# Mutating a minibinder against bacterial pyridoxine/pyridoxamine 5'-phosphate oxidase

Target sequence: MEKITQTNPFKAFAQWLDEAKEAEPDNHNAMTLASINAAGRPSARIVLLKEWDEAGFVFYTNLASRKARDLAASNAVALLFHWKSLERQIRIEGFASPVSDAQADRYFAGRPRASQIGAWASKQSAPMPGGRDEFQAAIEHYEQKFAGGPVPRPPFWSGFRLKPDLFEFWQEEPFRLHHRVIFKPHARGERAPDDWERTILYP

Starting binder: GEEELIEKAMEGLSPEEQEQFMSLLEALDEKGDAESQMSAALVIRFLAKGLRADAKEALAEYSDDIELFEKYAGLFSN

Backbone model:
Amino acid sequence: MEKITQTNPFKAFAQWLDEAKEAEPDNHNAMTLASINAAGRPSARIVLLKEWDEAGFVFYTNLASRKARDLAASNAVALLFHWKSLERQIRIEGFASPVSDAQADRYFAGRPRASQIGAWASKQSAPMPGGRDEFQAAIEHYEQKFAGGPVPRPPFWSGFRLKPDLFEFWQEEPFRLHHRVIFKPHARGERAPDDWERTILYP
Amino acid sequence: GEEELIEKAMEGLSPEEQEQFMSLLEALDEKGDAESQMSAALVIRFLAKGLRADAKEALAEYSDDIELFEKYAGLFSN
Repeated sequence: MEKITQTNPFKAFAQWLDEAKEAEPDNHNAMTLASINAAGRPSARIVLLKEWDEAGFVFYTNLASRKARDLAASNAVALLFHWKSLERQIRIEGFASPVSDAQADRYFAGRPRASQIGAWASKQSAPMPGGRDEFQAAIEHYEQKFAGGPVPRPPFWSGFRLKPDLFEFWQEEPFRLHHRVIFKPHARGERAPDDWERTILYP
Repeated sequence: GEEELIEKAMEGLSPEEQEQFMSLLEALDEKGDAESQMSAALVIRFLAKGLRADAKEALAEYSDDIELFEKYAGLFSN
């Protein structure tokens, strides 16, 4: 099992994500998003990682969803990747902020048309007692409304970027101590070549 | 109608996947909230178009139920 030797957590993340893609090609980008509402109560659900770089980790959602309402109330979040076949976990903590309109527009324009239409229908279906038939009718309405042209991004559909301030890489080892490697930003005022302090912990 | 979309979705699924698909729809219908109903509607339409990855995304995007996602994520493989 290869140890985490990188001093940059994004490079370590890239390596583990690549290995996860080979081992779990259908689910490697699924992650748990933990969020907090205005009352301080946590909730969690699966989201799919859409893009990431050293500025952070991005997902997109309906802004009326529970997860988006939580982020509007408190931007403190956590992400968890769990790759069972590799016996690995990555925990990421940090703060979410909205992506720019330009970034959201660009991402939305690349979605399949059915997904674009579904995003529009998602607002019209809220508090509808008619169930799924009303959602299907809303979808048909927007398919017709935008027929023959591009579907613009609805203002209630956008993305969030988590800017990380903690990474924990966890790997189970047979017959030995499992490894935990934690990355945190250097203390304020310190000069460091990688901007991250790496700590290796044992159970 | 939705029945026609479900029939089209089934055409792209194995018999085992068809059973999982119907089980998922029943589970989402039993929850009954707007997010579950929206997930179901989009999953049906994406599978009717053969877009399994997008159907998985719709389930994740609109359902906040980790157990449902974990149980049925395999339906969207391939």

All structures and binding effects here are computational predictions, not experimental measurements.

## The helices near target Ala114 and Ile46

Q: How does predicted affinity respond to F46L in the binder?

A: It holds steady. Phe46, on binder helix 3, rests against target Ala114 and Ser115. The smaller leucine keeps only Ala114, at no evident cost. The starting design stays.

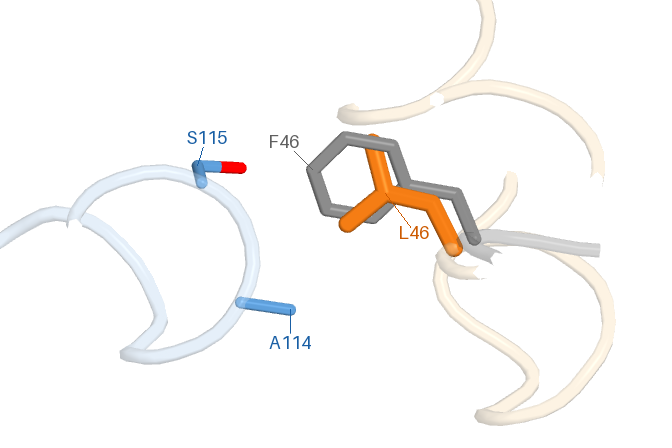
F46L beside target Ala114 and Ser115, with the old side chain gray, the new one orange and target residues blue. Throughout, dashed lines are the polar contacts of just the one model drawn; some don't hold up in repeat predictions, and the text doesn't count them.

Q: Should we expect I66W to leave binding intact, or change it?

A: Leave it intact, by prediction. Ile66, on binder helix 5, lies against target Arg45 and Ile46. Tryptophan, for all its bulk, retains only Ile46, while binder Lys49 gains a salt bridge to target Glu143. The mutation is not kept.

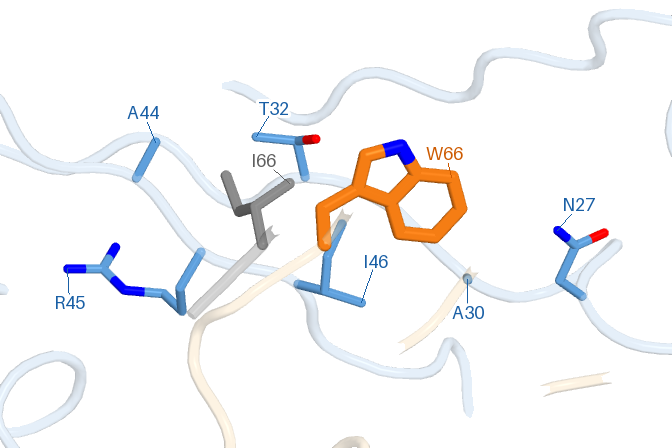
I66W near target Ala44, Arg45 and Ile46.

Q: Is L25I/K49Q/A73L harmful or helpful?

A: Helpful, the prediction suggests, and this mutant becomes the best design so far. Binder positions 25 and 49 still only graze target Arg132 and Ala114, respectively. On helix 5, Leu73 settles against target Asn27, which alanine hardly reaches. Binder Met38 also gains target Met128, though binder Glu57 loses its packing against target Lys50 and its salt bridge to Arg111. Leucine's reach may explain the gain, but no mutation can be credited alone.

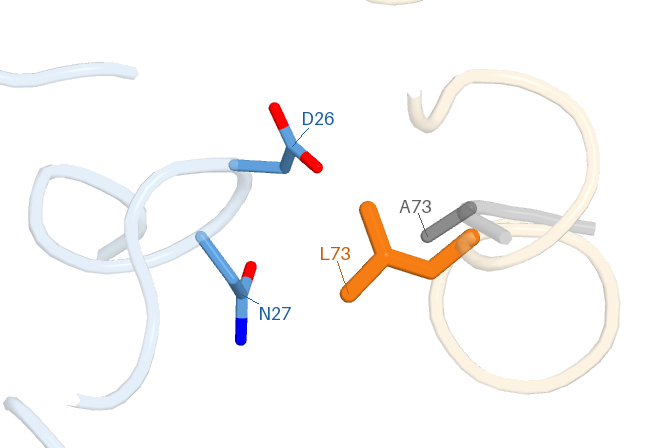
A73L beside target Asp26 and Asn27.

Q: What happens to affinity when A60M/E61W is introduced?

A: Predicted affinity falls, and the pair is dropped. On binder helix 4, Met60 extends alanine's contact with target Leu48 to Ile46 and Val47. Trp61 lies against target Tyr60, Thr61, Asn62 and Trp157, but gives up glutamate's salt bridge to Arg111 and hydrogen bond to Trp157. The added packing may not repay those polar losses, even with binder Glu57 regaining target Arg111.

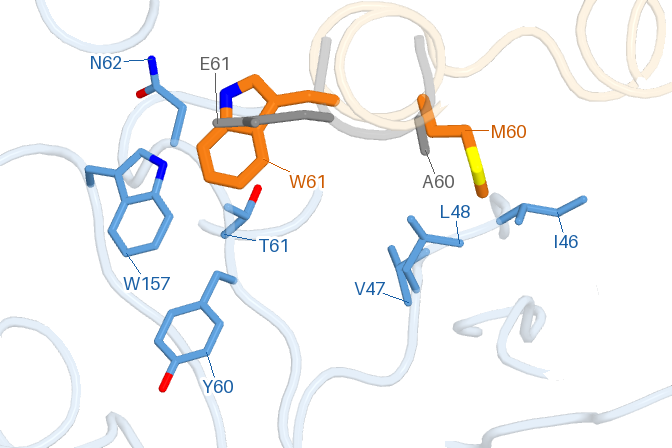
A60M/E61W among target Ile46, Leu48, Tyr60 and Trp157.

Q: Would F46L, made on the best design so far, be preferred over that design?

A: Yes, it is predicted to bind better, and it is kept. Leucine again loses target Ser115 and retains Ala114, but now reaches Pro112. Binder Leu51 also meets that proline, binder Leu42 meets target Gly118, and binder Gln37 hydrogen-bonds to the backbone of target Arg132, although Met38 loses target Met128. A mutation that is neutral in one background can help in another, perhaps by letting its neighbors settle closer.

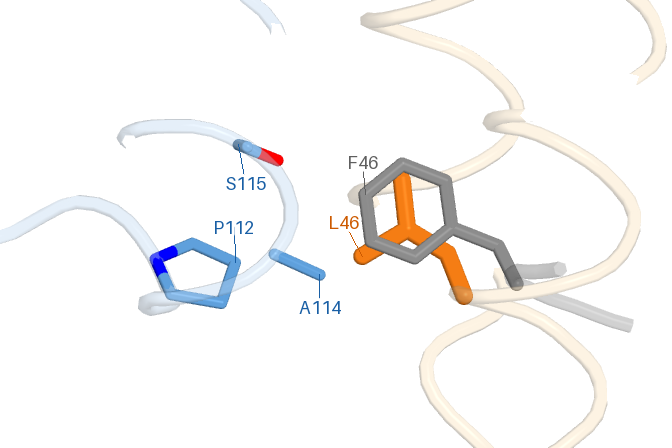
F46L beside target Pro112, Ala114 and Ser115.

## Along binder helices 3, 4 and 5

Q: What does E35D do to predicted affinity?

A: It stays about level. Neither glutamate nor the shorter aspartate makes a lasting target contact from this helix 3 position, and the charge is unchanged. Glu35 stays.

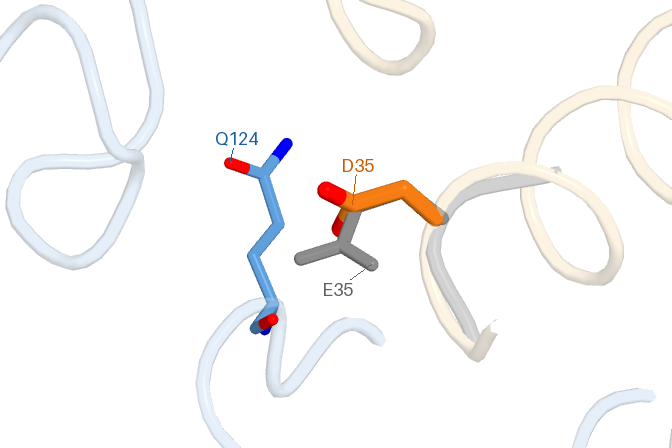
E35D with target Gln124.

Q: Should we expect E57K to preserve binding, or change it?

A: Change it, much for the worse in the prediction. In the best design so far, Glu57 on helix 4 lies against target Leu48 and Lys50, forms salt bridges with Lys50 and Arg111, and hydrogen-bonds to Tyr107. Lysine keeps only the Leu48 contact and puts a positive charge beside target Lys50. This basic patch appears to need an acidic partner, so Glu57 stays.

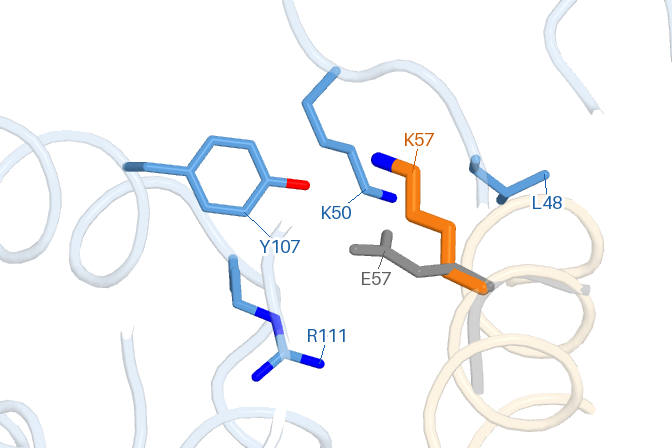
E57K among target Leu48, Lys50, Tyr107 and Arg111.

Q: Does Q49E harm or help?

A: Neither, as far as predicted binding goes. Both side chains merely brush target Ala114 from helix 3. A salt bridge appears between binder Glu70 and target Lys84 without evident benefit, and Gln49 is retained.

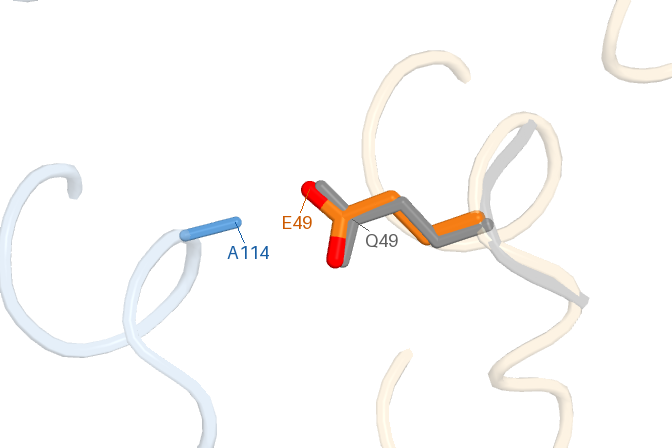
Q49E near target Ala114.

Q: What happens to affinity with I66T/F76V?

A: Computed affinity falls sharply, and neither helix 5 mutation is kept. The smaller, more polar Thr66 holds on to target Arg45 and Ile46 but loses Ala44. Val76 loses phenylalanine's faint contact with target Asp26, and binder Gln37 loses its hydrogen bond to target Arg132. Reduced hydrophobic bulk may be responsible, though these modest changes hardly explain so large a drop.

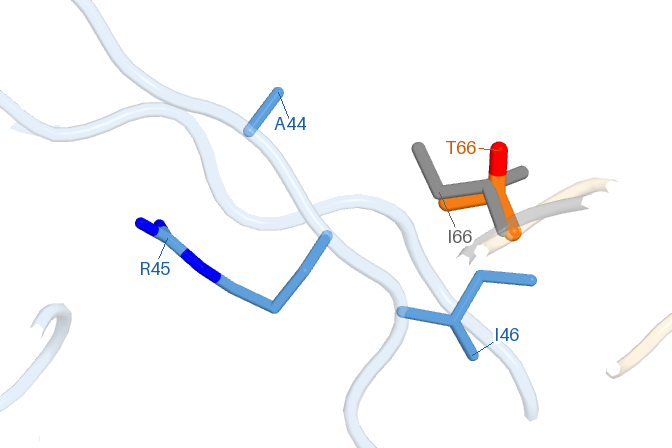
I66T beside target Ala44, Arg45 and Ile46.

## Around target Arg132 and Pro112

Q: Would the I25W/Q49I mutant be preferred over the best design so far?

A: No, the existing design is predicted to bind far better, and it stays. Trp25, on binder helix 2, leans on target Arg132, which isoleucine only skims, while position 49 remains marginal to target Ala114. Binder Arg45 loses its hydrogen bond to target Gln136. That may contribute, but the blame cannot be divided between the mutations.

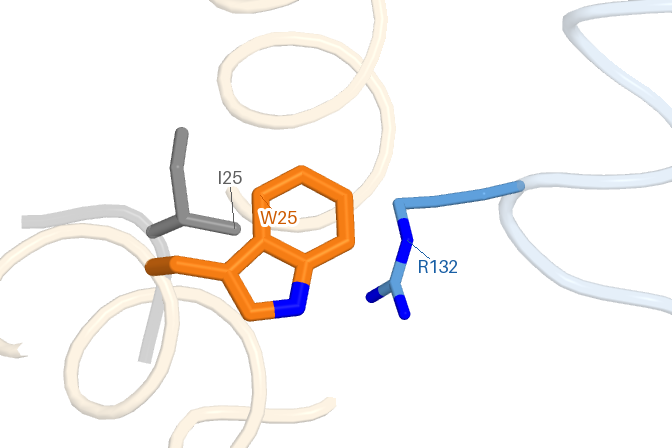
I25W beside target Arg132.

Q: How does predicted affinity respond to E2Q/I25T/L46K?

A: It falls steeply, and the mutant is discarded. It cannot be placed reliably on the target, so its contacts are unknown. Beforehand, Glu2 on helix 1 forms a salt bridge with target Arg132 and a hydrogen bond with Gln136, Ile25 grazes that arginine, and Leu46 covers target Pro112 and Ala114. Removing a paired charge and adding one at a nonpolar patch could both hurt.

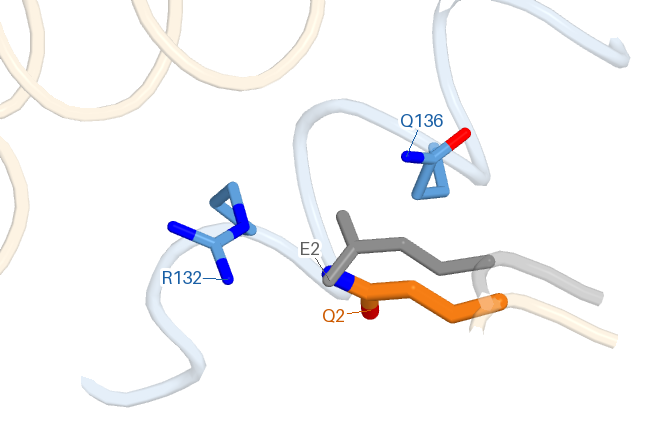
E2Q laid onto the earlier design's pose, near target Arg132 and Gln136.

Q: Should we expect D29L/F69W to leave binding as it is?

A: No, the predicted change is for the worse, so both are dropped. Leu29 on helix 2 touches target Arg132 but cannot replace aspartate's salt bridge. Trp69 on helix 5 keeps phenylalanine's contacts with target Ala30 and Ile46 and adds Leu48. The lost charge pair plausibly outweighs the extra packing, although neither mutation is tested alone.

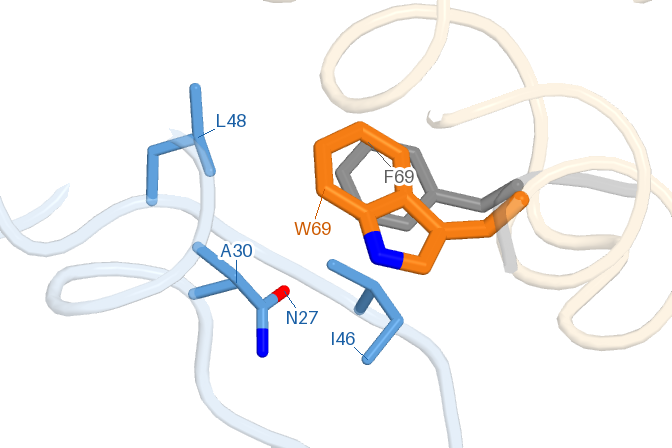
F69W near target Ala30, Ile46 and Leu48.

Q: Is L46A harmful or helpful?

A: Very harmful to predicted binding, so Leu46 stays. Alanine gives up leucine's hold on target Pro112 and Ala114 and finds no steady replacement. Binder Glu57 also loses its packing against target Lys50 and its hydrogen bond to Tyr107. Since phenylalanine and leucine both serve here, the position seems to need a nonpolar side chain long enough to span the gap.

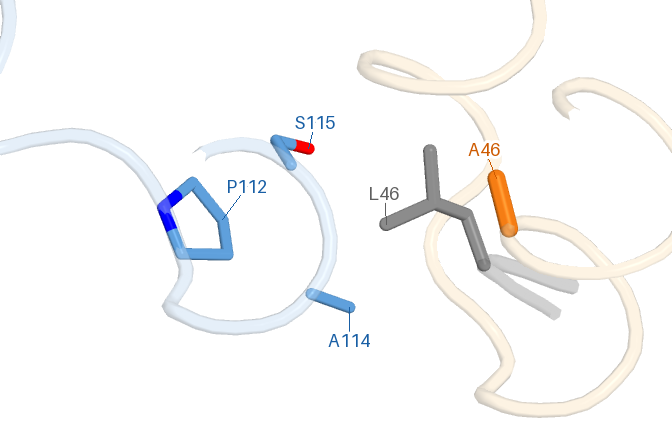
L46A near target Pro112, Ala114 and Ser115.

## The periphery and binder helix 4

Q: What happens to affinity when F21L/E70N enters the binder?

A: Predicted affinity rises, making this the best design so far. Neither position 21 on helix 2 nor position 70 on helix 5 touches the target steadily, before or after, and binder Gln37 loses its hydrogen bond to the backbone of target Arg132. The contacts do not explain the gain.

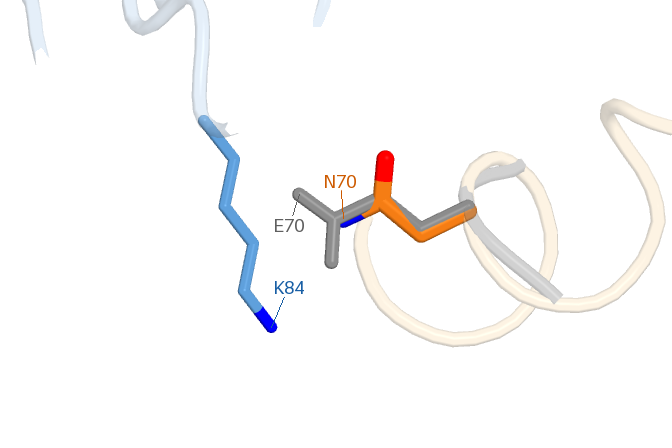
E70N with target Lys84.

Q: Would I25L/K56R be preferred for engaging the target?

A: No, neither design is predicted to bind better, and the mutant is set aside. Leu25 loses a faint contact with target Arg132. On helix 4, Arg56 preserves lysine's hydrogen bond to the backbone of target Asp26, adds one to Asn29 and meets Leu48. Extra contacts need not mean an improvement.

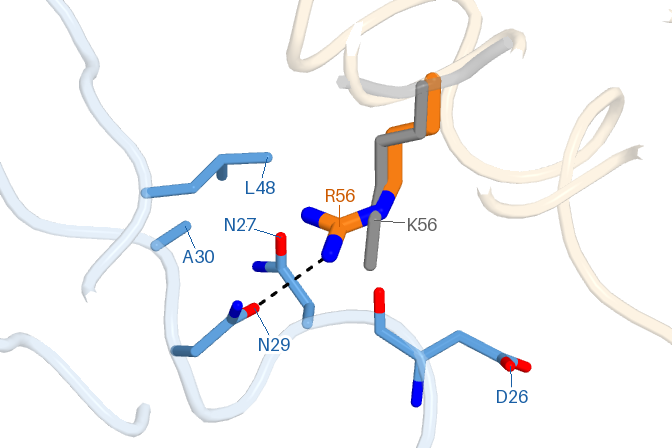
K56R among target Asp26, Asn29 and Leu48.

Q: What does E61R/S77N/N78S do to predicted affinity?

A: It drops a long way, and the mutant is rejected. Arg61 keeps the backbone hydrogen bond to target Lys67 and rests against Thr61 and Trp157, but forfeits glutamate's salt bridge to Arg111 and hydrogen bond to Trp157. At the binder's tail, Asn77 still touches target Asp26 without serine's hydrogen bond, and position 78 remains marginal. The charge reversal is a likely cause, consistent with the mutant containing E61W, but it is not isolated.

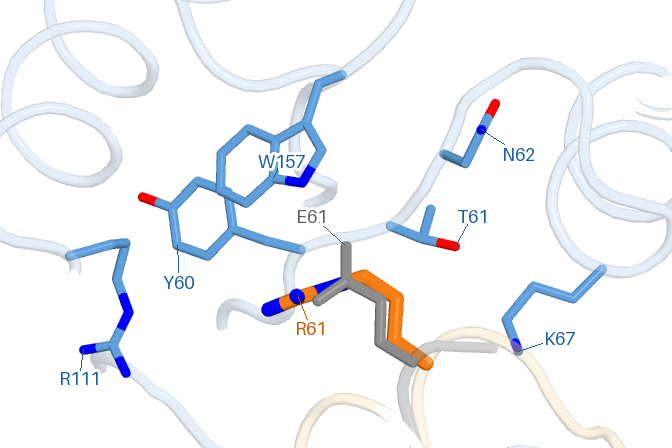
E61R among target Thr61, Lys67, Arg111 and Trp157.

## The whole interface

The best design overall carries F21L/L25I/F46L/K49Q/E70N/A73L. It is predicted to bind far better than the start, with a confidently modelled interface.

Final sequence: GEEELIEKAMEGLSPEEQEQLMSLIEALDEKGDAESQMSAALVIRLLAQGLRADAKEALAEYSDDIELFNKYLGLFSN

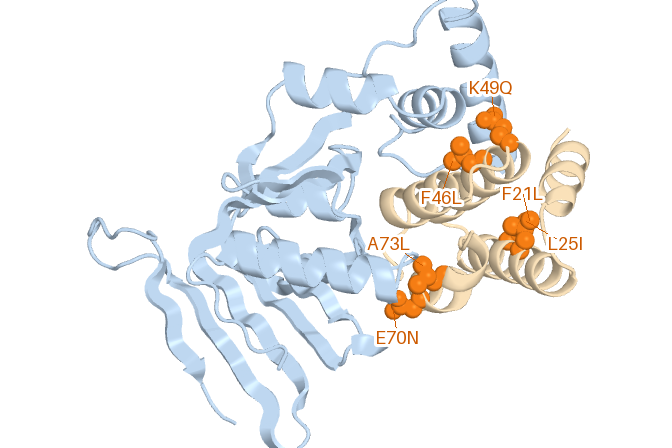
The final complex, with the target pale blue, the binder pale orange and side chains that differ from the start as orange spheres.

The predictions favor acidic side chains opposite the target's basic ones. The clearest case is binder Glu57, facing target Lys50 and Arg111. Combined mutants suggest the same for Glu61 against target Arg111, and for Glu2 and Asp29 against target Arg132. Binder Arg45 supplies the opposite charge to target Glu143 and hydrogen-bonds to Gln136.

They also favor well-fitted nonpolar side chains, especially Leu46 against target Pro112. The final model places Met38, Ala41 and Leu42 against target Phe135, Ile66 and Phe69 around target Ile46, and Leu73 against target Asn27, though their individual worth is less certain.

The predictions discourage reversing or removing the paired acidic charges, trading salt bridges for bulk, and cutting position 46 down to alanine. Shrinking positions 66 and 76 together also fares poorly, whereas modest changes at positions 35 and 49, which scarcely engage the target, are tolerated.